Interviewer: The target is a methyltransferase type 11 domain-containing protein from Chloroflexota: MPSKSNKDSLAAAKKLDIYHITSLLPAMPYHQIADVGCGEGALSVPLGKLVYRGNVVALDPVKKNLTTTRKELKKARLTNVKASHISEEPILPLKDETVDGAMAVFPFQLFSKPQQTLKDTNRCMKKGGWLSVIEWQPAFEEYGPASKQRLEPGVLRGELEKSGFKFYIRHDLSDMAYMMIFSK

The starting antibody Fv, numbered sequentially along each chain, is: VH: QVQLVQSGAEVKKPGSSVKVSCKASGGTSSRYVISWVRQAPGQGLEYLGEVAPQYGITNYNKKFKGRVTITADKSTSTAYMELSSLRSEDTAVYYCAREDLPFDDDAINEYYWGQGTMVTVSS VL: DVVMTQSPLSLPVTLGQPASISCRSSQSLLDSSGNTFLNWFQQRPGQSPRRLIYKVSNRDSGVPDRFSGSGSGTDFTLKISRVEAEDVGVYYCMQLTYLPYTFGQGTKLEIK

The two are predicted to dock like this:
Amino acid sequence: MPSKSNKDSLAAAKKLDIYHITSLLPAMPYHQIADVGCGEGALSVPLGKLVYRGNVVALDPVKKNLTTTRKELKKARLTNVKASHISEEPILPLKDETVDGAMAVFPFQLFSKPQQTLKDTNRCMKKGGWLSVIEWQPAFEEYGPASKQRLEPGVLRGELEKSGFKFYIRHDLSDMAYMMIFSK
Amino acid sequence: QVQLVQSGAEVKKPGSSVKVSCKASGGTSSRYVISWVRQAPGQGLEYLGEVAPQYGITNYNKKFKGRVTITADKSTSTAYMELSSLRSEDTAVYYCAREDLPFDDDAINEYYWGQGTMVTVSS
Amino acid sequence: DVVMTQSPLSLPVTLGQPASISCRSSQSLLDSSGNTFLNWFQQRPGQSPRRLIYKVSNRDSGVPDRFSGSGSGTDFTLKISRVEAEDVGVYYCMQLTYLPYTFGQGTKLEIK
């Protein structure tokens, strides 16, 4: 059973401005992208369209989430996005240095071991690859996880640098969410 | 609908550089890729590289890495390809091409070519 | 680099008859998602190339339905069901599955 924080984060992902987010990503149409913790597929569809000559692997530890993601992929008629189960957390079912980029939306709310999952994401990325992480703004009080469960941008940056990433840029997407982009 | 207009023909000496421009007009697609392809006289097509102007991200054919620089200026809707250390073998027509990506719900994949720019490298 | 090999290199055809152009890649063009990025271009005499087919079998807008593409893996075909005079030119296949993108040598289509 997902926690209240997990349910709120899945719902919030559907409210993200996907056109704005994809305009900020350093993606090329041929990139291979991992959607790490894809949830119900909110970013999987727009990512598949963004890299129409590439592919997306949509990864989630919850099988019910993948069922929903597959329905959204079929509705969008996308053939370059594949949903796969993370059966052995925190290890992603991807080989070393396979993807050009990765997206992680609310990873600290959705994974039981987010630091380990992000470190394994680094393993899966090609050198010079990009990672985009989206998290809750600490000051947003209308709904979502308790403020103690949220990460200040500086704390998130520190966690990602410990996992072998180099900080590139921060974007304040809205009052609800911020995005940080890193390189490997 | 999109028109790609390239800069005019050039005659260059070996060892110099050339910079070819490619200006787009008539299009408003938010997602596209500009590629550069060349064709030596009587020969086939050869890919040089590409840029996504929205991000300034480039990809090069490694055969030309170190000699080719591809850039874009979003404010003028113009892409550029610069080839340095020119050799007689670089004599060719240089084309820009634009691929409009089917990102929006109603968008279709479309592909446009510039008119070509003859670059002649001779002593 | 993926080598693309076209055959025939020269294709004389009688008006109204079918034409078929083969393109073979040195390795499979099927990516991990099951997609294949193989395009066909036409270059009429004295003109810039024009894309005819993308992703193996999809016709570009304005391309007549007498043109069709097919194939999988390493073997691809462009067919013209009834050749018309305007079809004279050089036809190229291009793979975009692997960097660097590569073209075949071209097939020159002529009217007998």

Where do they meet?

Designer: Mainly at two partly helical stretches of the target, Tyr19 to Pro29 and Lys49 to Arg53. Heavy Glu50 and Glu99 form salt bridges with target Arg53, which also rests against the light chain, while CDR-H3 covers target Tyr52. All structures and outcomes here are computed predictions, plausible but unconfirmed by measurement.

Interviewer: What happens on changing light phenylalanine 37 to histidine?

Designer: Predicted binding is essentially unchanged, so the starting design remains the incumbent. The smaller, more polar CDR-L1 ring keeps target Arg53 but loses Tyr52. New contacts between light Asn35 and target Thr79 may compensate.

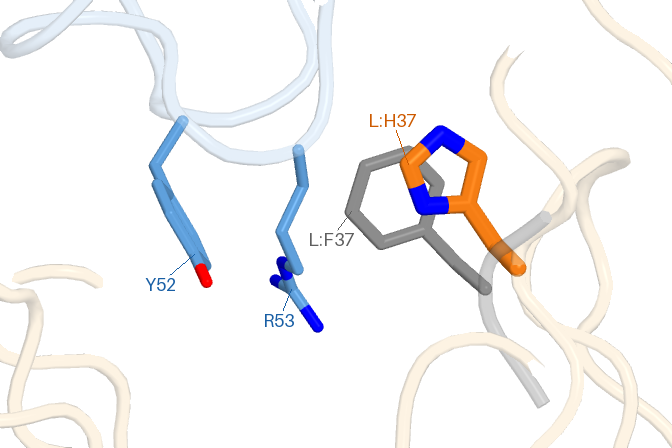
Light phenylalanine 37 to histidine beside target Tyr52 and Arg53, with the old side chain gray, the new one orange and the target blue. Only one of the repeated predictions is pictured each time, with dashes for its possible hydrogen bonds; the description keeps to bonds found in a majority of the models.

Interviewer: And heavy isoleucine 57 to glutamate?

Designer: This mutant ranks far higher and becomes the incumbent. In CDR-H2, isoleucine touches target Met28; glutamate reaches Pro26 too, and heavy Tyr55 picks up target Ala27. Glutamate may pack with its stem while leaving its charge in water, though that hardly explains so large a gain.

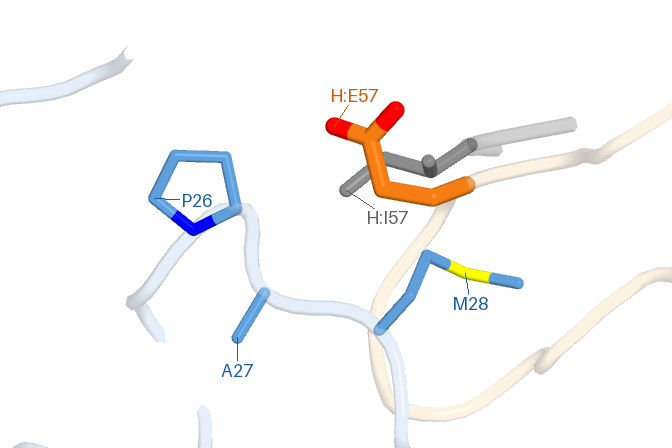
Heavy isoleucine 57 to glutamate, with target Pro26, Ala27 and Met28.

Interviewer: What about heavy glutamate 99 to lysine?

Designer: Predicted binding is sharply reduced. The CDR-H3 glutamate pairs with target Arg53, whereas the mutant cannot be placed reliably. Reversing the charge probably turns attraction into repulsion.

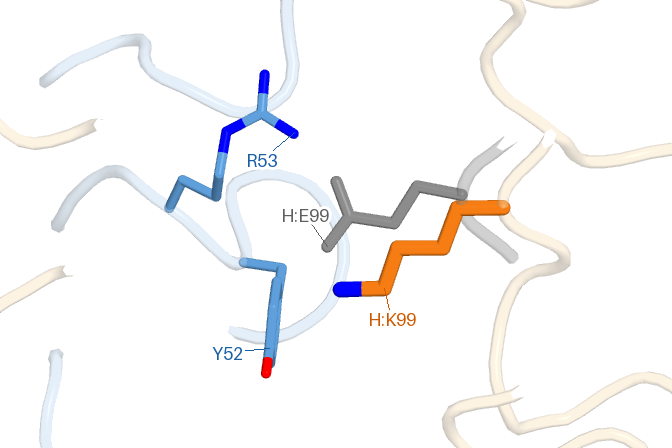
Heavy glutamate 99 to lysine, overlaid on the earlier pose beside target Tyr52 and Arg53.

Interviewer: And heavy glutamate 99 to arginine?

Designer: It also ranks far lower, with no dependable pose. Another positive side chain cannot replace the salt bridge to target Arg53, so glutamate stays.

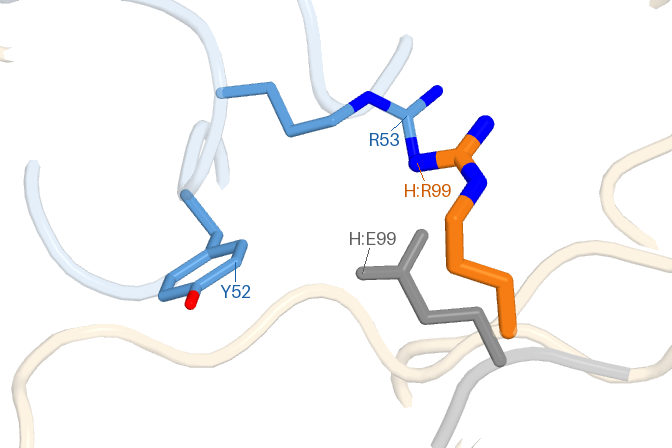
Heavy glutamate 99 to arginine, overlaid on the earlier pose beside target Tyr52 and Arg53.

Interviewer: How does heavy serine 30 to tyrosine fare?

Designer: The modelled interface deteriorates. In the incumbent, this CDR-H1 serine touches and hydrogen-bonds to target Tyr19. Tyrosine finds no lasting contact, perhaps because its ring carries the hydroxyl too far out. Heavy Tyr55 also shifts toward target Ser23 and Leu24.

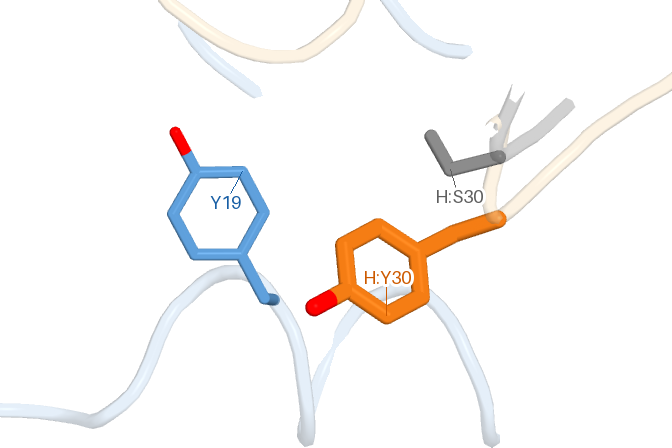
Heavy serine 30 to tyrosine, with target Tyr19.

Interviewer: Next door, heavy arginine 31 to serine?

Designer: That is expected to be a weaker binder. Arginine hydrogen-bonds to target Thr22 and lies against Leu50. Serine loses the bond and only grazes Leu50, which suggests it is too short.

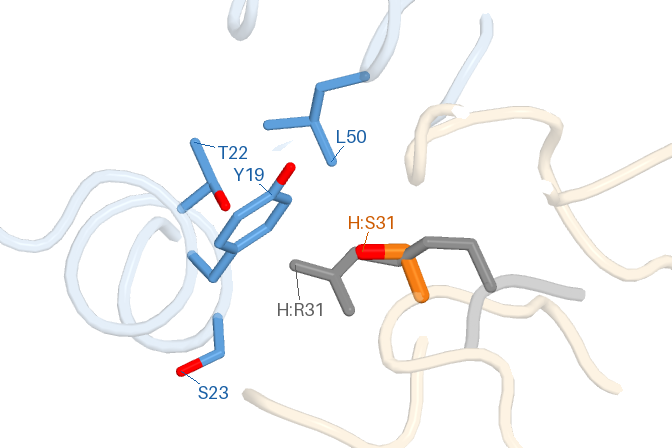
Heavy arginine 31 to serine, with target Thr22, Ser23 and Leu50.

Interviewer: What does heavy proline 102 to isoleucine do?

Designer: Predicted binding is improved, and the mutation is carried forward. Proline touches target Tyr52, yet isoleucine has no consistent partner. Instead, heavy Leu101 gains target Leu50 and heavy Phe103 gains target Pro46, although heavy Arg31 loses its bond to the side chain of target Thr22. Removing proline's backbone constraint may let CDR-H3 settle better.

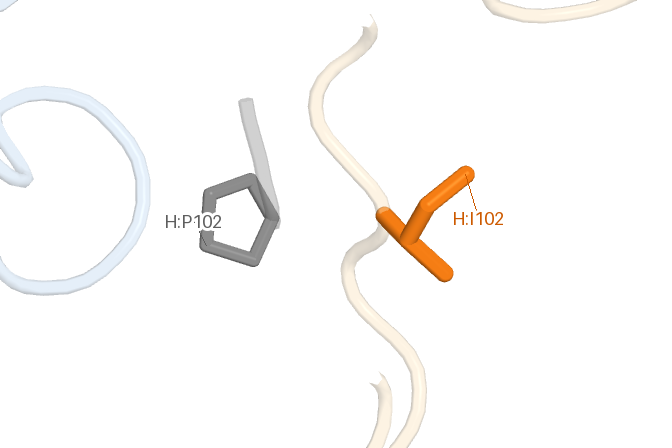
Heavy proline 102 to isoleucine, with the old binder overlaid on the new pose.

Interviewer: And heavy leucine 101 to tryptophan?

Designer: It is predicted to be severely damaging. Leucine fits against target Leu50 and Tyr52, while tryptophan leaves the pose uncertain. Its double ring is probably too bulky for that space.

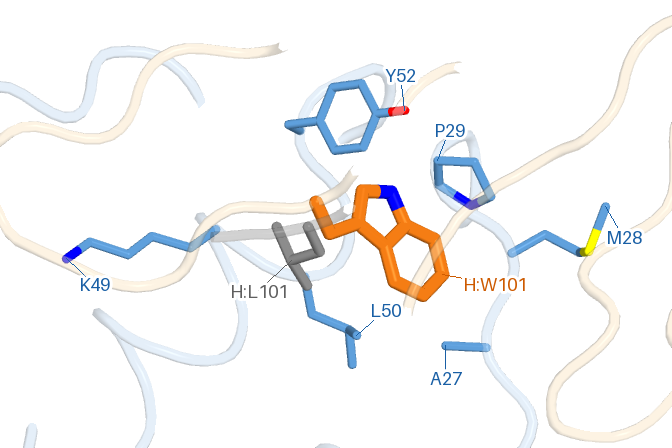
Heavy leucine 101 to tryptophan, with target Pro29, Leu50 and Tyr52.

Interviewer: What about heavy arginine 31 to asparagine?

Designer: This ranks higher and takes over as incumbent. Arginine now bonds to the target backbone at Thr22, Leu25 and Ala27. Asparagine instead bonds to the Thr22 side chain and nestles against Thr22 and Ser23. Heavy Tyr55 also gains a hydrogen bond to target His171 and contact with Ile181, while light-chain contacts with target Asn55 disappear. A compact amide may reach where serine cannot, though those two mutants have different backgrounds.

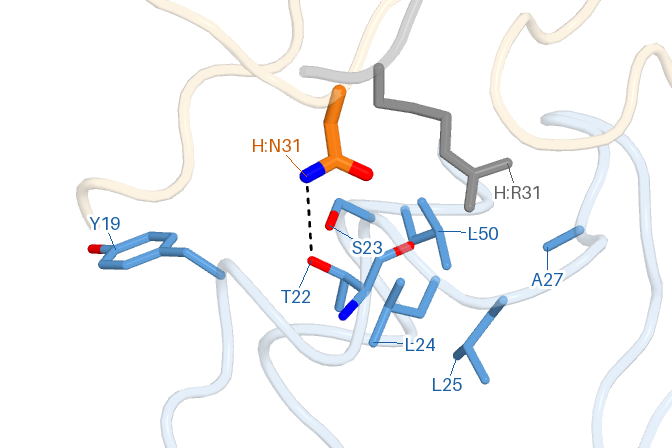
Heavy arginine 31 to asparagine, with target Thr22, Ser23, Leu25 and Ala27.

Interviewer: Does heavy asparagine 109 to alanine change anything?

Designer: It is predicted to be tolerated, with no clear gain, so the incumbent stands. Alanine in CDR-H3 rests on target Tyr52, which asparagine only brushes. Losses elsewhere, including the backbone bond from heavy Asp104 to target Lys49, may offset that.

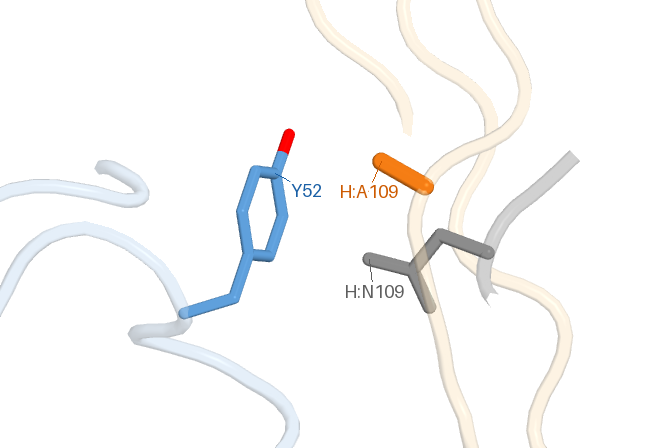
Heavy asparagine 109 to alanine, with target Tyr52.

Interviewer: And heavy aspartate 104 to proline?

Designer: The mutant ranks lower. Proline meets target Tyr19 but gives up the backbone hydrogen bond to Lys49, and heavy Asp106 loses its salt bridge to target Arg77. Proline restricts the backbone and lacks an amide hydrogen, either of which could disturb CDR-H3.

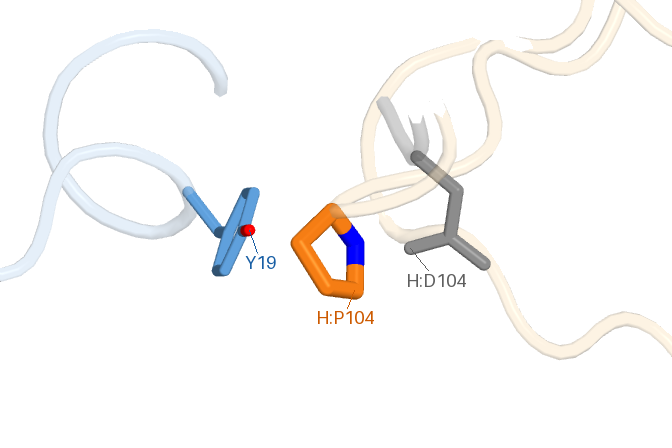
Heavy aspartate 104 to proline, with target Tyr19.

Interviewer: What comes of light asparagine 35 to methionine?

Designer: The modelled interface deteriorates greatly. This CDR-L1 asparagine hydrogen-bonds to both the backbone and side chain of target Thr79. With methionine, the antibody sits differently and the residue touches target Tyr30. The amide's bonds likely help fix the orientation.

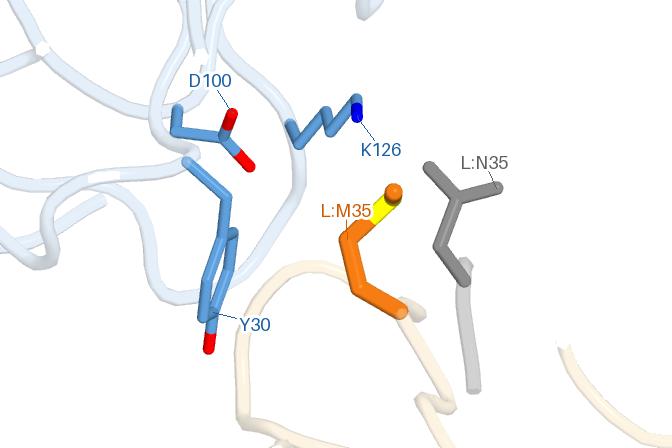
Light asparagine 35 to methionine, with the old binder overlaid on the new pose near target Tyr30, Asp100 and Lys126.

Interviewer: And heavy glutamate 99 to phenylalanine?

Designer: This is expected to be a much weaker binder, and its placement is unreliable. The incumbent's glutamate hydrogen-bonds to target Tyr52 besides pairing with Arg53. Since a neutral ring fares badly, as lysine and arginine do, losing the carboxylate seems to be the shared problem.

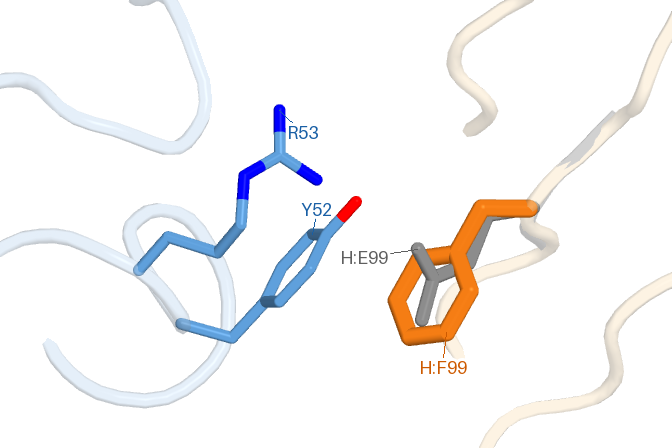
Heavy glutamate 99 to phenylalanine, with target Tyr52 and Arg53.

Interviewer: How about light asparagine 35 to threonine?

Designer: It ranks far lower. Threonine loses the bonds to target Thr79 and finds no stable substitute. Taken with methionine, this suggests the position needs the amide's reach and geometry, beyond polarity or length alone.

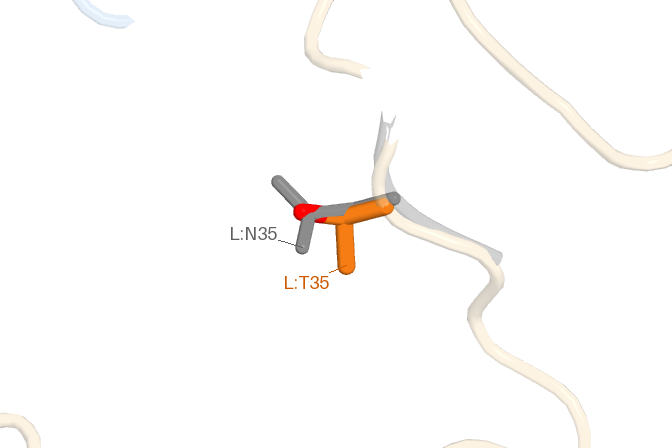
Light asparagine 35 to threonine, with the old binder overlaid on the new pose.

Interviewer: What happens with heavy tyrosine 55 to valine?

Designer: Predicted binding is about the same, and tyrosine stays in CDR-H2. Valine keeps contact with target Leu24 and Pro26, but loses Leu25, Tyr168 and Ile181, plus hydrogen bonds to His171 and the Leu24 backbone. Those extra contacts apparently add little, which fits the way this tyrosine changes partners between mutants.

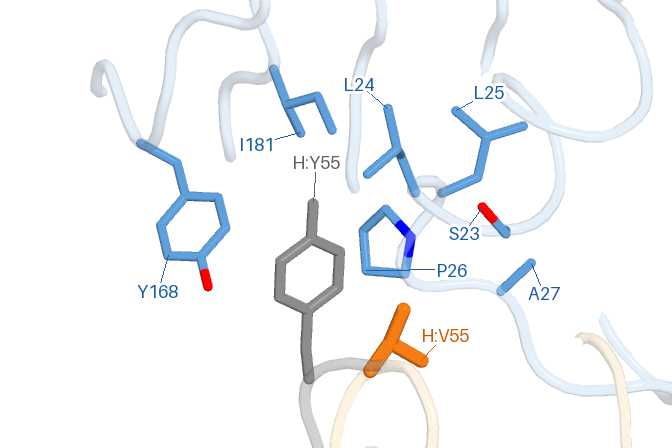
Heavy tyrosine 55 to valine, with target Leu24, Pro26, Tyr168 and Ile181.

Interviewer: And light tyrosine 101 to threonine?

Designer: Predicted binding is reduced. The CDR-L3 tyrosine lies against target Arg53 and hydrogen-bonds to it, while threonine scarcely reaches it. Heavy Glu99 loses its salt bridge as well, so the ring may hold that arginine in position.

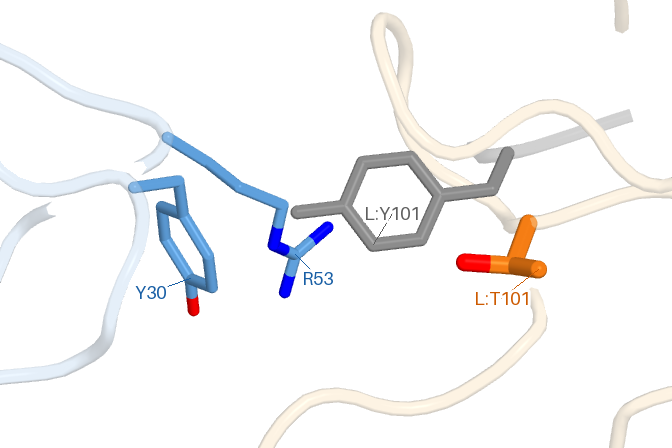
Light tyrosine 101 to threonine, with target Tyr30 and Arg53.

Interviewer: Which design comes out best overall?

Designer: The one with three heavy-chain mutations: isoleucine 57 to glutamate, proline 102 to isoleucine and arginine 31 to asparagine. It ranks far higher than the start, with a confidently predicted interface. Its sequence is: VH: QVQLVQSGAEVKKPGSSVKVSCKASGGTSSNYVISWVRQAPGQGLEYLGEVAPQYGETNYNKKFKGRVTITADKSTSTAYMELSSLRSEDTAVYYCAREDLIFDDDAINEYYWGQGTMVTVSS VL: DVVMTQSPLSLPVTLGQPASISCRSSQSLLDSSGNTFLNWFQQRPGQSPRRLIYKVSNRDSGVPDRFSGSGSGTDFTLKISRVEAEDVGVYYCMQLTYLPYTFGQGTKLEIK

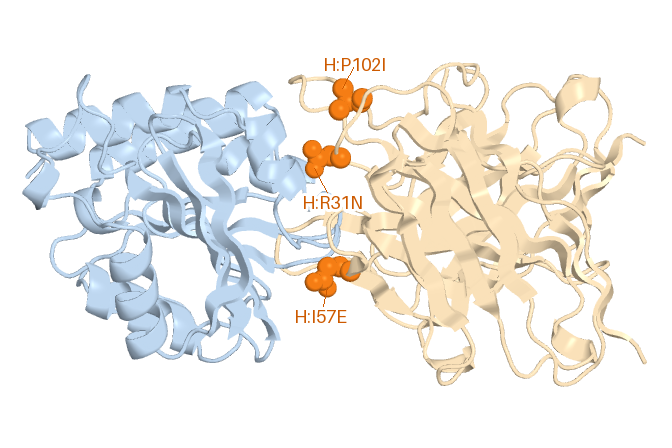
The final complex, with the target pale blue, the binder pale orange and the mutated side chains as orange spheres.

Interviewer: So what does this target want from a binder?

Designer: The predictions favor a carboxylate at heavy 99 facing target Arg53 and Tyr52, supported by tyrosine at light 101. They also favor asparagine at light 35 for target Thr79, and a leucine-sized side chain at heavy 101 against target Leu50 and Tyr52.

Around that core, they prefer serine at heavy 30 and asparagine at heavy 31 along the target helix bearing Tyr19 and Thr22, glutamate at heavy 57 beside target Pro26 and Met28, and isoleucine at heavy 102. Light 37, heavy 55 and heavy 109 each tolerate the one smaller replacement tried.

They argue against positive or aromatic residues at heavy 99, extra bulk at heavy 30 or 101, serine at heavy 31, proline at heavy 102 or 104, and losing either the amide at light 35 or the tyrosine at light 101.